# Shaping a nanobody against a CENP-V/GFA domain protein

The target is a CENP-V/GFA domain-containing protein from Pseudomonadota.

Target sequence: MTKAALPDPPYRGGCLCGSVRYCYSGRPRTLIACHCLDCQKQTGATNLLTLIGDRVAFTHEQGDVVRYRKTADSGRFADYVRCAQCGVRVWHEPLAAPEYCFIAVGTLDDPSWVVPVAHIWTSRAAPSAQIPPDAYATPQSPAADRSDLFAAFDRTYPR

Starting nanobody, numbered sequentially along the chain: ELQLVESGGGLVQAGGSLTVSCAASGFTFSNYRMHWSRQAPGKERELVATIYDDGPTGYADTVKGRFTISRDNAKNTLYLQMNSLKPEDTAMYYCARVGSGSSSKFYWGQGTQVTVSG

Here is the predicted structure of the unmutated complex.
Amino acid sequence: MTKAALPDPPYRGGCLCGSVRYCYSGRPRTLIACHCLDCQKQTGATNLLTLIGDRVAFTHEQGDVVRYRKTADSGRFADYVRCAQCGVRVWHEPLAAPEYCFIAVGTLDDPSWVVPVAHIWTSRAAPSAQIPPDAYATPQSPAADRSDLFAAFDRTYPR
Amino acid sequence: ELQLVESGGGLVQAGGSLTVSCAASGFTFSNYRMHWSRQAPGKERELVATIYDDGPTGYADTVKGRFTISRDNAKNTLYLQMNSLKPEDTAMYYCARVGSGSSSKFYWGQGTQVTVSG
Repeated sequence: MTKAALPDPPYRGGCLCGSVRYCYSGRPRTLIACHCLDCQKQTGATNLLTLIGDRVAFTHEQGDVVRYRKTADSGRFADYVRCAQCGVRVWHEPLAAPEYCFIAVGTLDDPSWVVPVAHIWTSRAAPSAQIPPDAYATPQSPAADRSDLFAAFDRTYPR
Repeated sequence: ELQLVESGGGLVQAGGSLTVSCAASGFTFSNYRMHWSRQAPGKERELVATIYDDGPTGYADTVKGRFTISRDNAKNTLYLQMNSLKPEDTAMYYCARVGSGSSSKFYWGQGTQVTVSG
């Protein structure tokens, strides 16, 4: 399977109604598909494609958002961020990883080039999910520092 | 007018400790998420720690366990306690207010220099 070339930044996106707009001005750190049950519930889809980038290169340019906070037993949380008008889930903000941004790929203005380099929580994947046999995959969470996910990206898109 | 003034930087030996602070004025400090970022020479700015208006804190992997962010809303002051300092922590440290409402525009201070010698 031939993947599209990595476009140059910036990467722009927003919600369905046009109210929320954002811009990611850096190189992606990685592109993942998460199959966990939270991602399934939060999107109503069988997995979530996420662009992970540097938080300092992410700009919420306009539009009101609402945050749903999901708190784990440990007291750590993630905020799931949605357009206040149309409800589309645009990004999320885990407390444990404040240095990164986590963009829902389906909200990019042009998502057609995105092929995930890694699949996480594959133990929860829907039977219909097609996970390439040569893709990096883990049944559960990635490494705590996400180094495995970043390495998969750098192997696929060398500098 | 909105002002963020960092202070407390200096030269410290590796393994040492330092606290930097940020005096905020011109806005209701207690309503805003704040963060510390840093920029080493020739490198891009990176976020190192954040603190929410209601108290929760988060840290970049490179500083977890060594740095502690805190705030004193009565004094409109943000703090970063840095322990077990390494030469790699040498950078200009910036206090930032995270934007609210319909945008996330950052407002930055002038910075304070931390130099860790080896």

Every structure and binding effect described here is predicted by computation rather than measured.

## CDR3 and its neighboring loops

The first trial pairs Tyr52→Gly in the binder's CDR2 with Ser102→Thr in CDR3, and is expected to hurt badly. Tyr52 originally rests against the target's Phe77 and Leu95, while Ser102 makes a backbone hydrogen bond to the target's His60 and touches its Gly63. The variant has no reliable docked position. Losing the aromatic ring is a plausible cause, though the two swaps are not separated here.

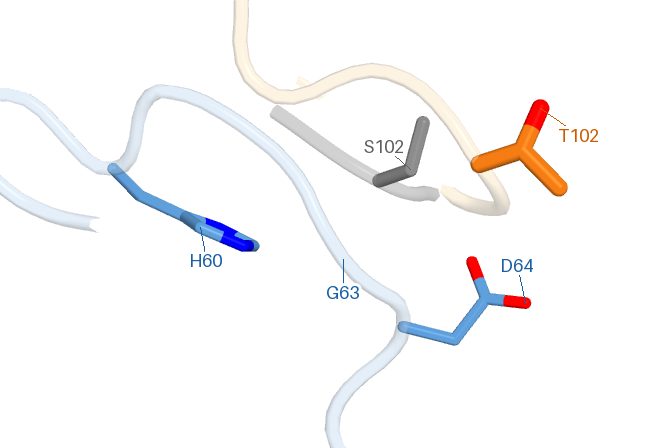
Ser102→Thr near the target's His60, Gly63 and Asp64, with the old side chain gray, the new one orange and target residues blue. The close-ups each come from a single predicted structure, whose polar contacts are dashed; the text follows the consensus of the predictions, so the two can differ.

Again from the starting design, Ser102→Thr is combined with Arg33→Asn in CDR1, for a predicted gain. Thr102 now sits against the target's Asp64. Arg33 only grazes the target's Glu93 and Pro98, and the shorter Asn33 has no lasting contact. Either swap could be responsible, and both pass into the incumbent, the best design so far.

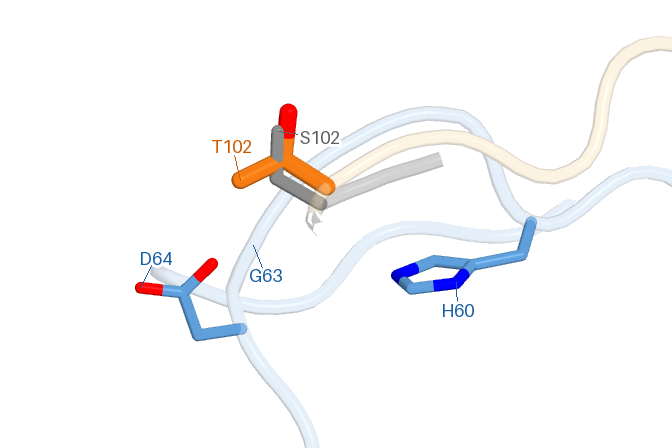
Ser102→Thr beside the target's His60, Gly63 and Asp64.

Ser104→Tyr, further along CDR3, brings a large predicted loss. Both side chains lie against His60 on a target strand, so the contacts do not explain the drop. The ring may simply be too bulky here.

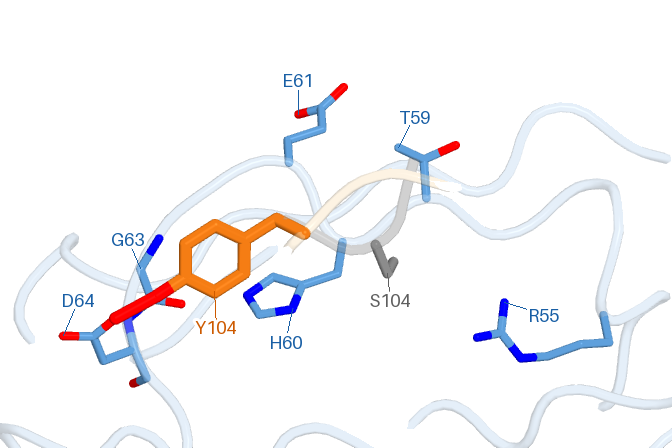
Ser104→Tyr among the target's Arg55, Thr59, His60 and Glu61.

## CDR2 and the hydrophobic patch

Tyr52→Val, tried alone, is expected to hurt severely. Where the tyrosine spans the target's Phe77 and Leu95, valine leaves the binder without a convincing placement. Hydrophobicity alone seems insufficient, and the patch probably needs the ring's reach and flat face.

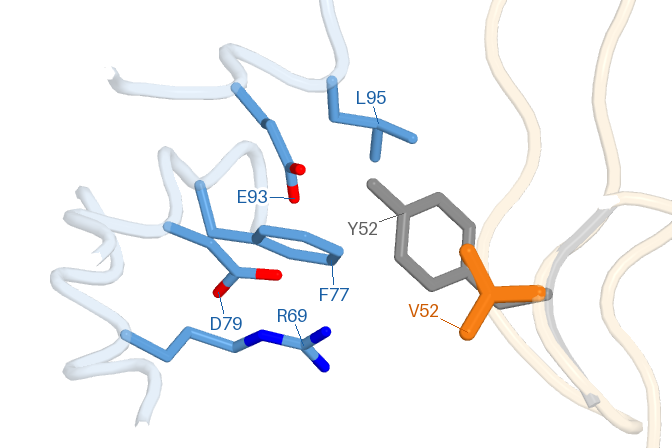
Tyr52→Val facing the target's Phe77, Glu93 and Leu95.

Next come Thr50→Ser and Tyr52→Gly together, and the predicted loss is steep. Serine lacks the methyl group of Thr50, which leans on the target's Pro98, and glycine removes the side chain covering its Phe77 and Leu95. No dependable complex emerges, plausibly because so much nonpolar surface is gone.

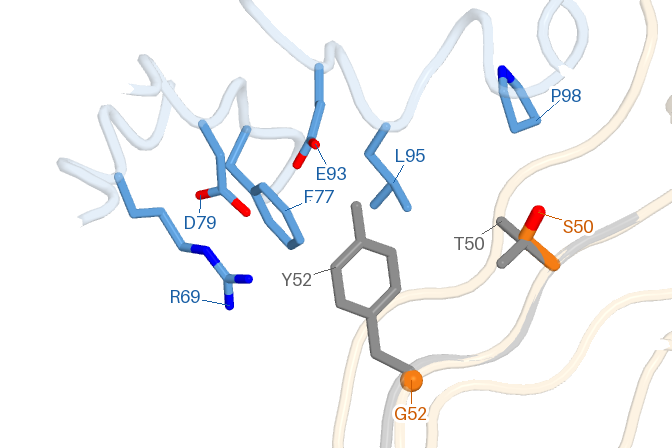
Thr50→Ser and Tyr52→Gly with the target's Phe77, Leu95 and Pro98.

Gly58→Ile, also in CDR2, is expected to hurt a great deal. The glycine just brushes the target's Leu95 and Pro98, and with isoleucine the docking becomes uncertain. Having no side chain may be what lets this stretch approach the target loop.

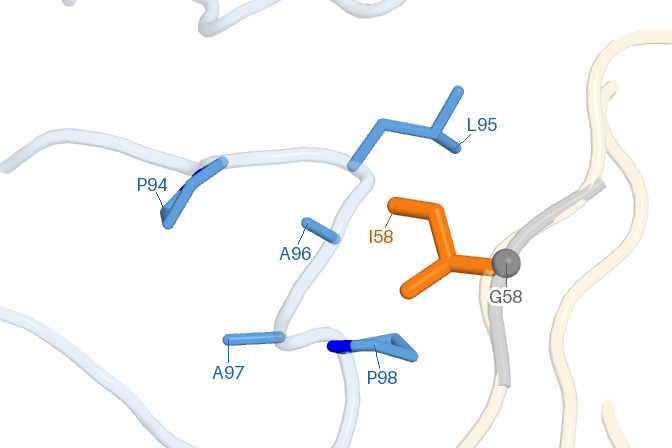
Gly58→Ile alongside target residues Pro94 through Pro98.

## Across CDR2 and CDR3

The CDR3 swaps Ser104→Thr and Phe106→Tyr give a predicted loss. In the incumbent, Ser104 touches the target's His60 and Phe106 its Arg55. Afterwards, Thr104 shares a backbone hydrogen bond with His60, while Tyr106 hydrogen-bonds to Arg55, including its backbone, and touches the target's Val56. These contacts look favorable and do not account for the result, although new hydrogen bonds need not repay the cost of taking polar groups out of water.

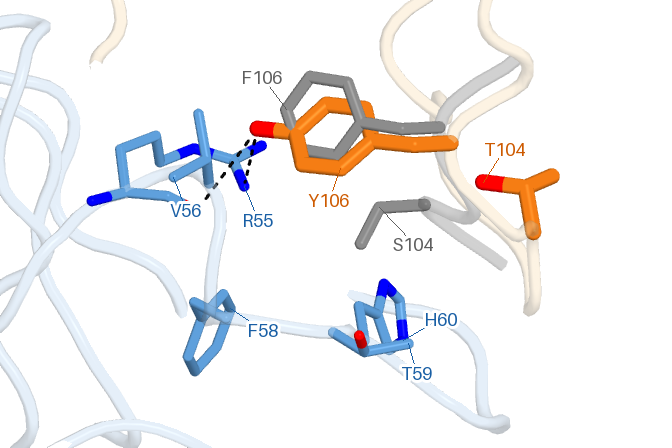
Ser104→Thr and Phe106→Tyr near the target's Arg55, Val56 and His60.

In CDR2, Tyr52→Lys with Gly58→Leu is expected to hurt sharply. Lysine brings a charge to the spot facing the target's Phe77 and Leu95, and leucine adds bulk where glycine skims its Leu95 and Pro98. Either could explain why the binder cannot be placed reliably.

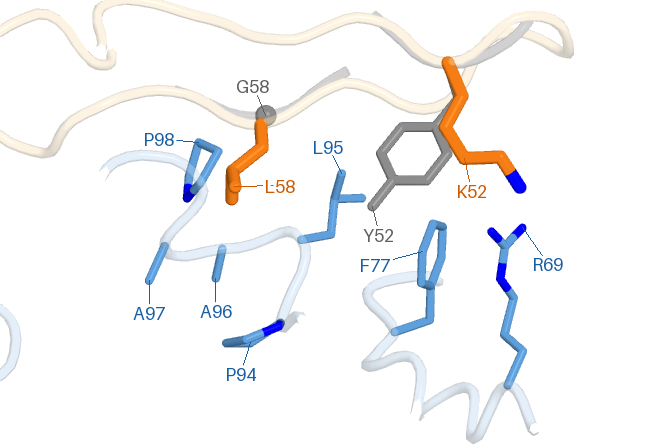
Tyr52→Lys and Gly58→Leu opposite the target's Phe77, Leu95 and Pro98.

Combining Pro56→Ser in CDR2 with Thr102→Gln in CDR3 produces a heavy predicted loss. The incumbent sets Pro56 against the target's Phe77 and Thr102 against its Asp64, whereas the variant finds no clear binding arrangement. Proline rings fit well against aromatic faces, which makes position 56 a reasonable suspect.

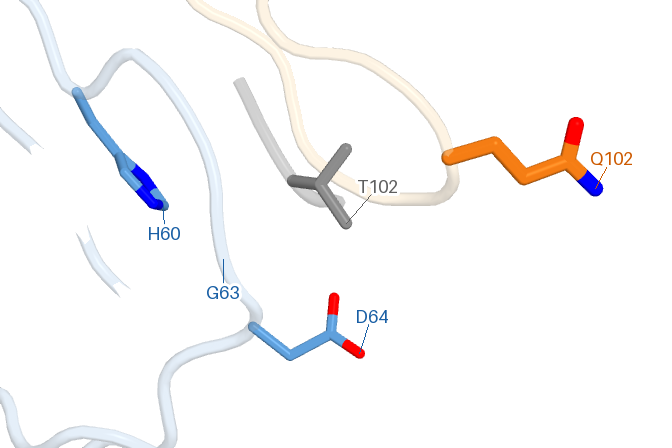
Thr102→Gln by the target's His60, Gly63 and Asp64.

Pro56→Thr on its own is expected to hurt greatly. With the proline no longer there to meet the target's Phe77, the modelled complex is again unreliable. Proline probably contributes both a nonpolar surface and a constrained backbone, a combination neither threonine nor serine supplies.

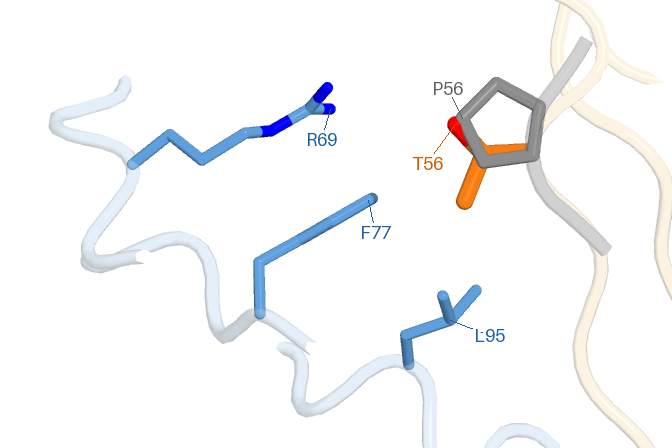
Pro56→Thr with the target's Arg69, Phe77 and Leu95.

Thr102→Lys plus Ser103→Thr in CDR3 leaves predicted binding about the same. Lys102 keeps the contact with the target's Asp64 and adds a backbone-to-backbone hydrogen bond with its Val65. Position 103 stays peripheral, grazing the target's Val65 and Arg67 as well as His60. This stretch appears tolerant, but neither swap is kept.

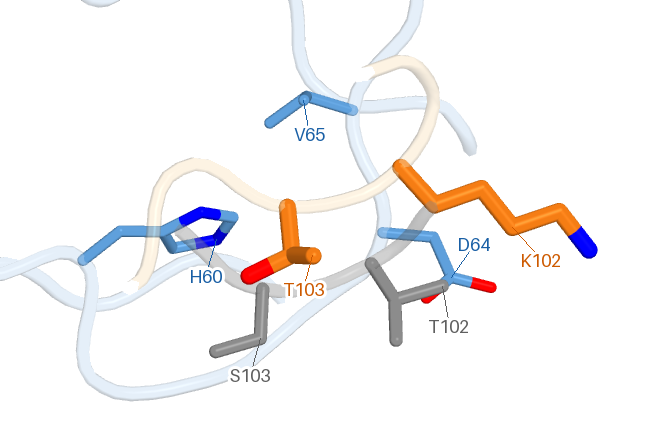
Thr102→Lys and Ser103→Thr beside the target's His60, Asp64 and Val65.

With Tyr52→Arg and Phe106→Glu, the predicted loss is large. Two aromatic contacts are removed, one with the target's Phe77 and Leu95 and one with its Arg55, and no trustworthy placement remains. Glutamate could in principle pair with Arg55, but any such benefit is hidden in this combination.

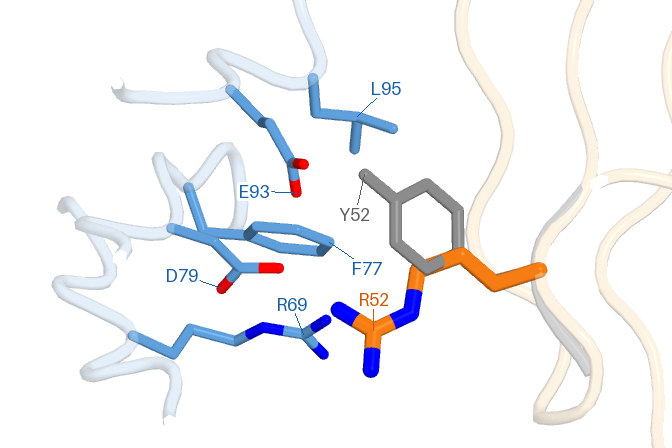
Tyr52→Arg near the target's Arg69, Phe77 and Leu95.

## CDR3 near the target's Arg55 and His60

Val98→Glu and Lys105→Asn, both in CDR3, are expected to help. Valine hardly reaches Arg55 on a target helix, but glutamate forms a salt bridge with it, despite lying near the target's similarly charged Glu93. Asn105 lightly touches the target's Thr59 and His60, where lysine grazes only His60. The salt bridge is the likelier explanation, though the trial does not isolate it. Both swaps join the incumbent.

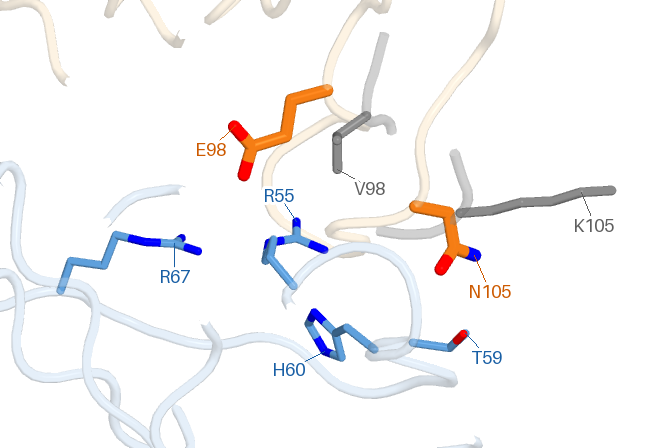
Val98→Glu and Lys105→Asn with the target's Arg55, Thr59, His60 and Arg67.

Ser103→Thr, now alone, makes no appreciable difference to predicted binding. Its faint contact with the target's His60 disappears. Elsewhere, the binder's Glu98 is no longer close to target Glu93, its Lys64 nears the positive target Arg76, and its Ser104 loses a backbone hydrogen bond to target Arg55. These changes may offset one another, and the incumbent stays.

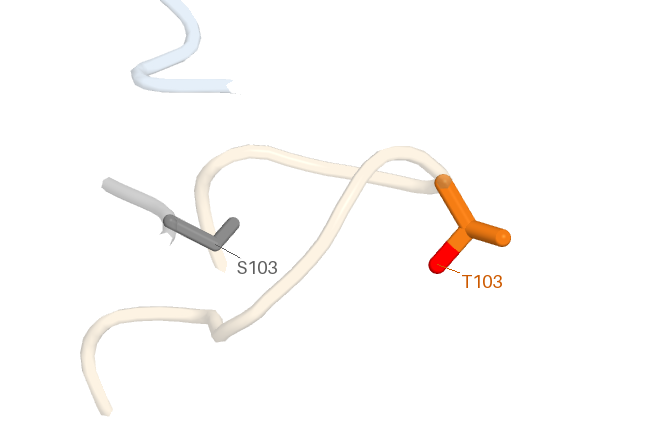
A close-up of Ser103→Thr in the binder.

## CDR2, CDR1 and the target's Glu93–Pro98 stretch

Retried on the updated incumbent, Gly58→Ile gives a large predicted loss. Isoleucine presses on the target's Pro98, which glycine only brushes, and the binder shifts. Its His35, Leu47 and Tyr52 gain contacts with the target's Pro98, Val56 and Arg76, respectively. However, Tyr52 and Pro56 both leave target Phe77, and the binder's Asp54 loses its salt bridge to target Arg69. The added bulk seems to lever CDR2 off its main anchors.

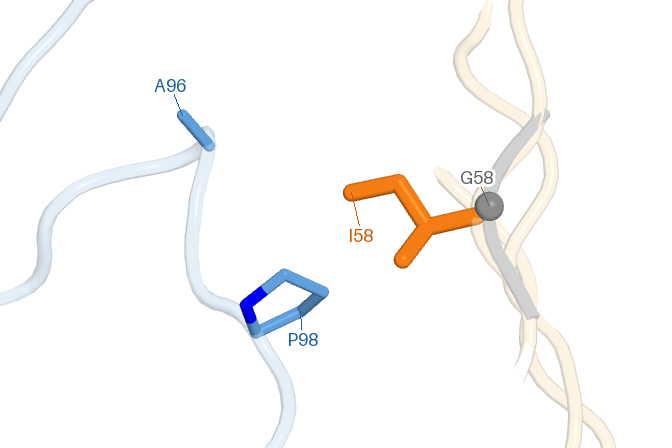
Gly58→Ile next to the target's Ala96 and Pro98.

Asn33→Arg restores the original CDR1 residue and yields a predicted gain, so it is kept. Asparagine has no stable partner, whereas arginine now forms a salt bridge with the target's Glu93, apparently outweighing the nearby positive charge of target Arg67. The binder's Glu98 also stops crowding Glu93, although Ser104 loses its backbone hydrogen bond to target Arg55. Arg33 only grazes Glu93 in the starting design, so its value may depend on the intervening CDR3 swaps.

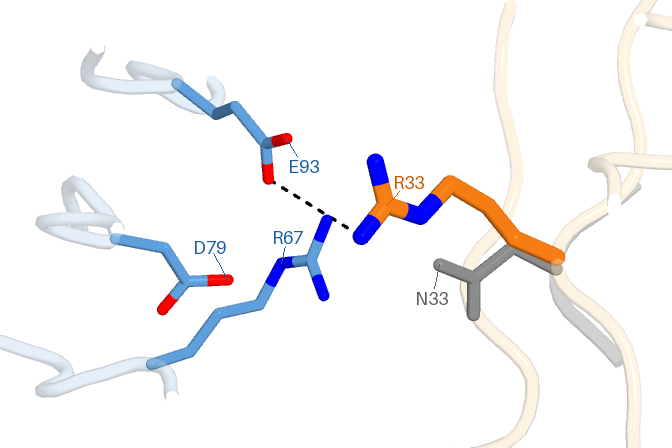
Asn33→Arg among the target's Arg67, Asp79 and Glu93.

## The whole interface

That last variant is the best design overall. It differs from the start by Val98→Glu, Ser102→Thr and Lys105→Asn, which together amount to a large predicted gain, and its interface is modelled with confidence.

Final sequence: ELQLVESGGGLVQAGGSLTVSCAASGFTFSNYRMHWSRQAPGKERELVATIYDDGPTGYADTVKGRFTISRDNAKNTLYLQMNSLKPEDTAMYYCAREGSGTSSNFYWGQGTQVTVSG

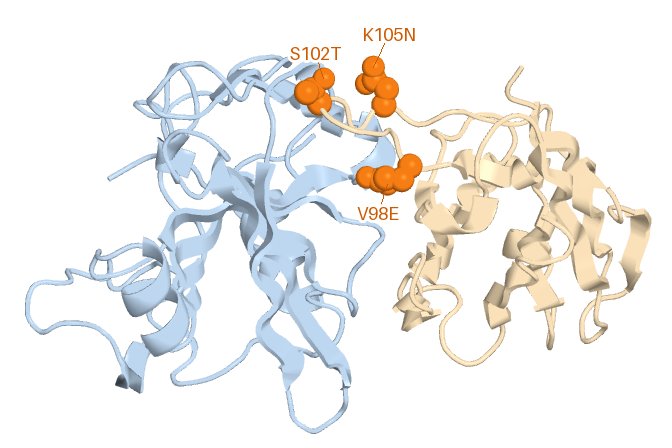
The final complex, with the target pale blue, the binder pale orange and the side chains that differ from the start as orange spheres.

The predictions favor a binder that covers the target's Phe77 and Leu95 with an aromatic Tyr52 and a rigid Pro56, while keeping glycine at position 58. Around that core, the binder's Asp54 pairs with target Arg69, and its Thr50 and framework Leu47 rest on target Pro98, though none of these three is tested alone.

They also favor complementary charges, with the binder's acidic Glu98 facing target Arg55 and its basic Arg33 facing target Glu93. In CDR3, a small serine at 104 beside target His60 and phenylalanine at 106 against target Arg55 and Val56 fare best among the options tried, while positions 102 and 103 allow some variety.

The changes to avoid are shrinking or charging position 52, replacing Pro56 with a small polar residue, and adding bulk at 58 or 104. Extra hydrogen bonds alone do not ensure a predicted gain.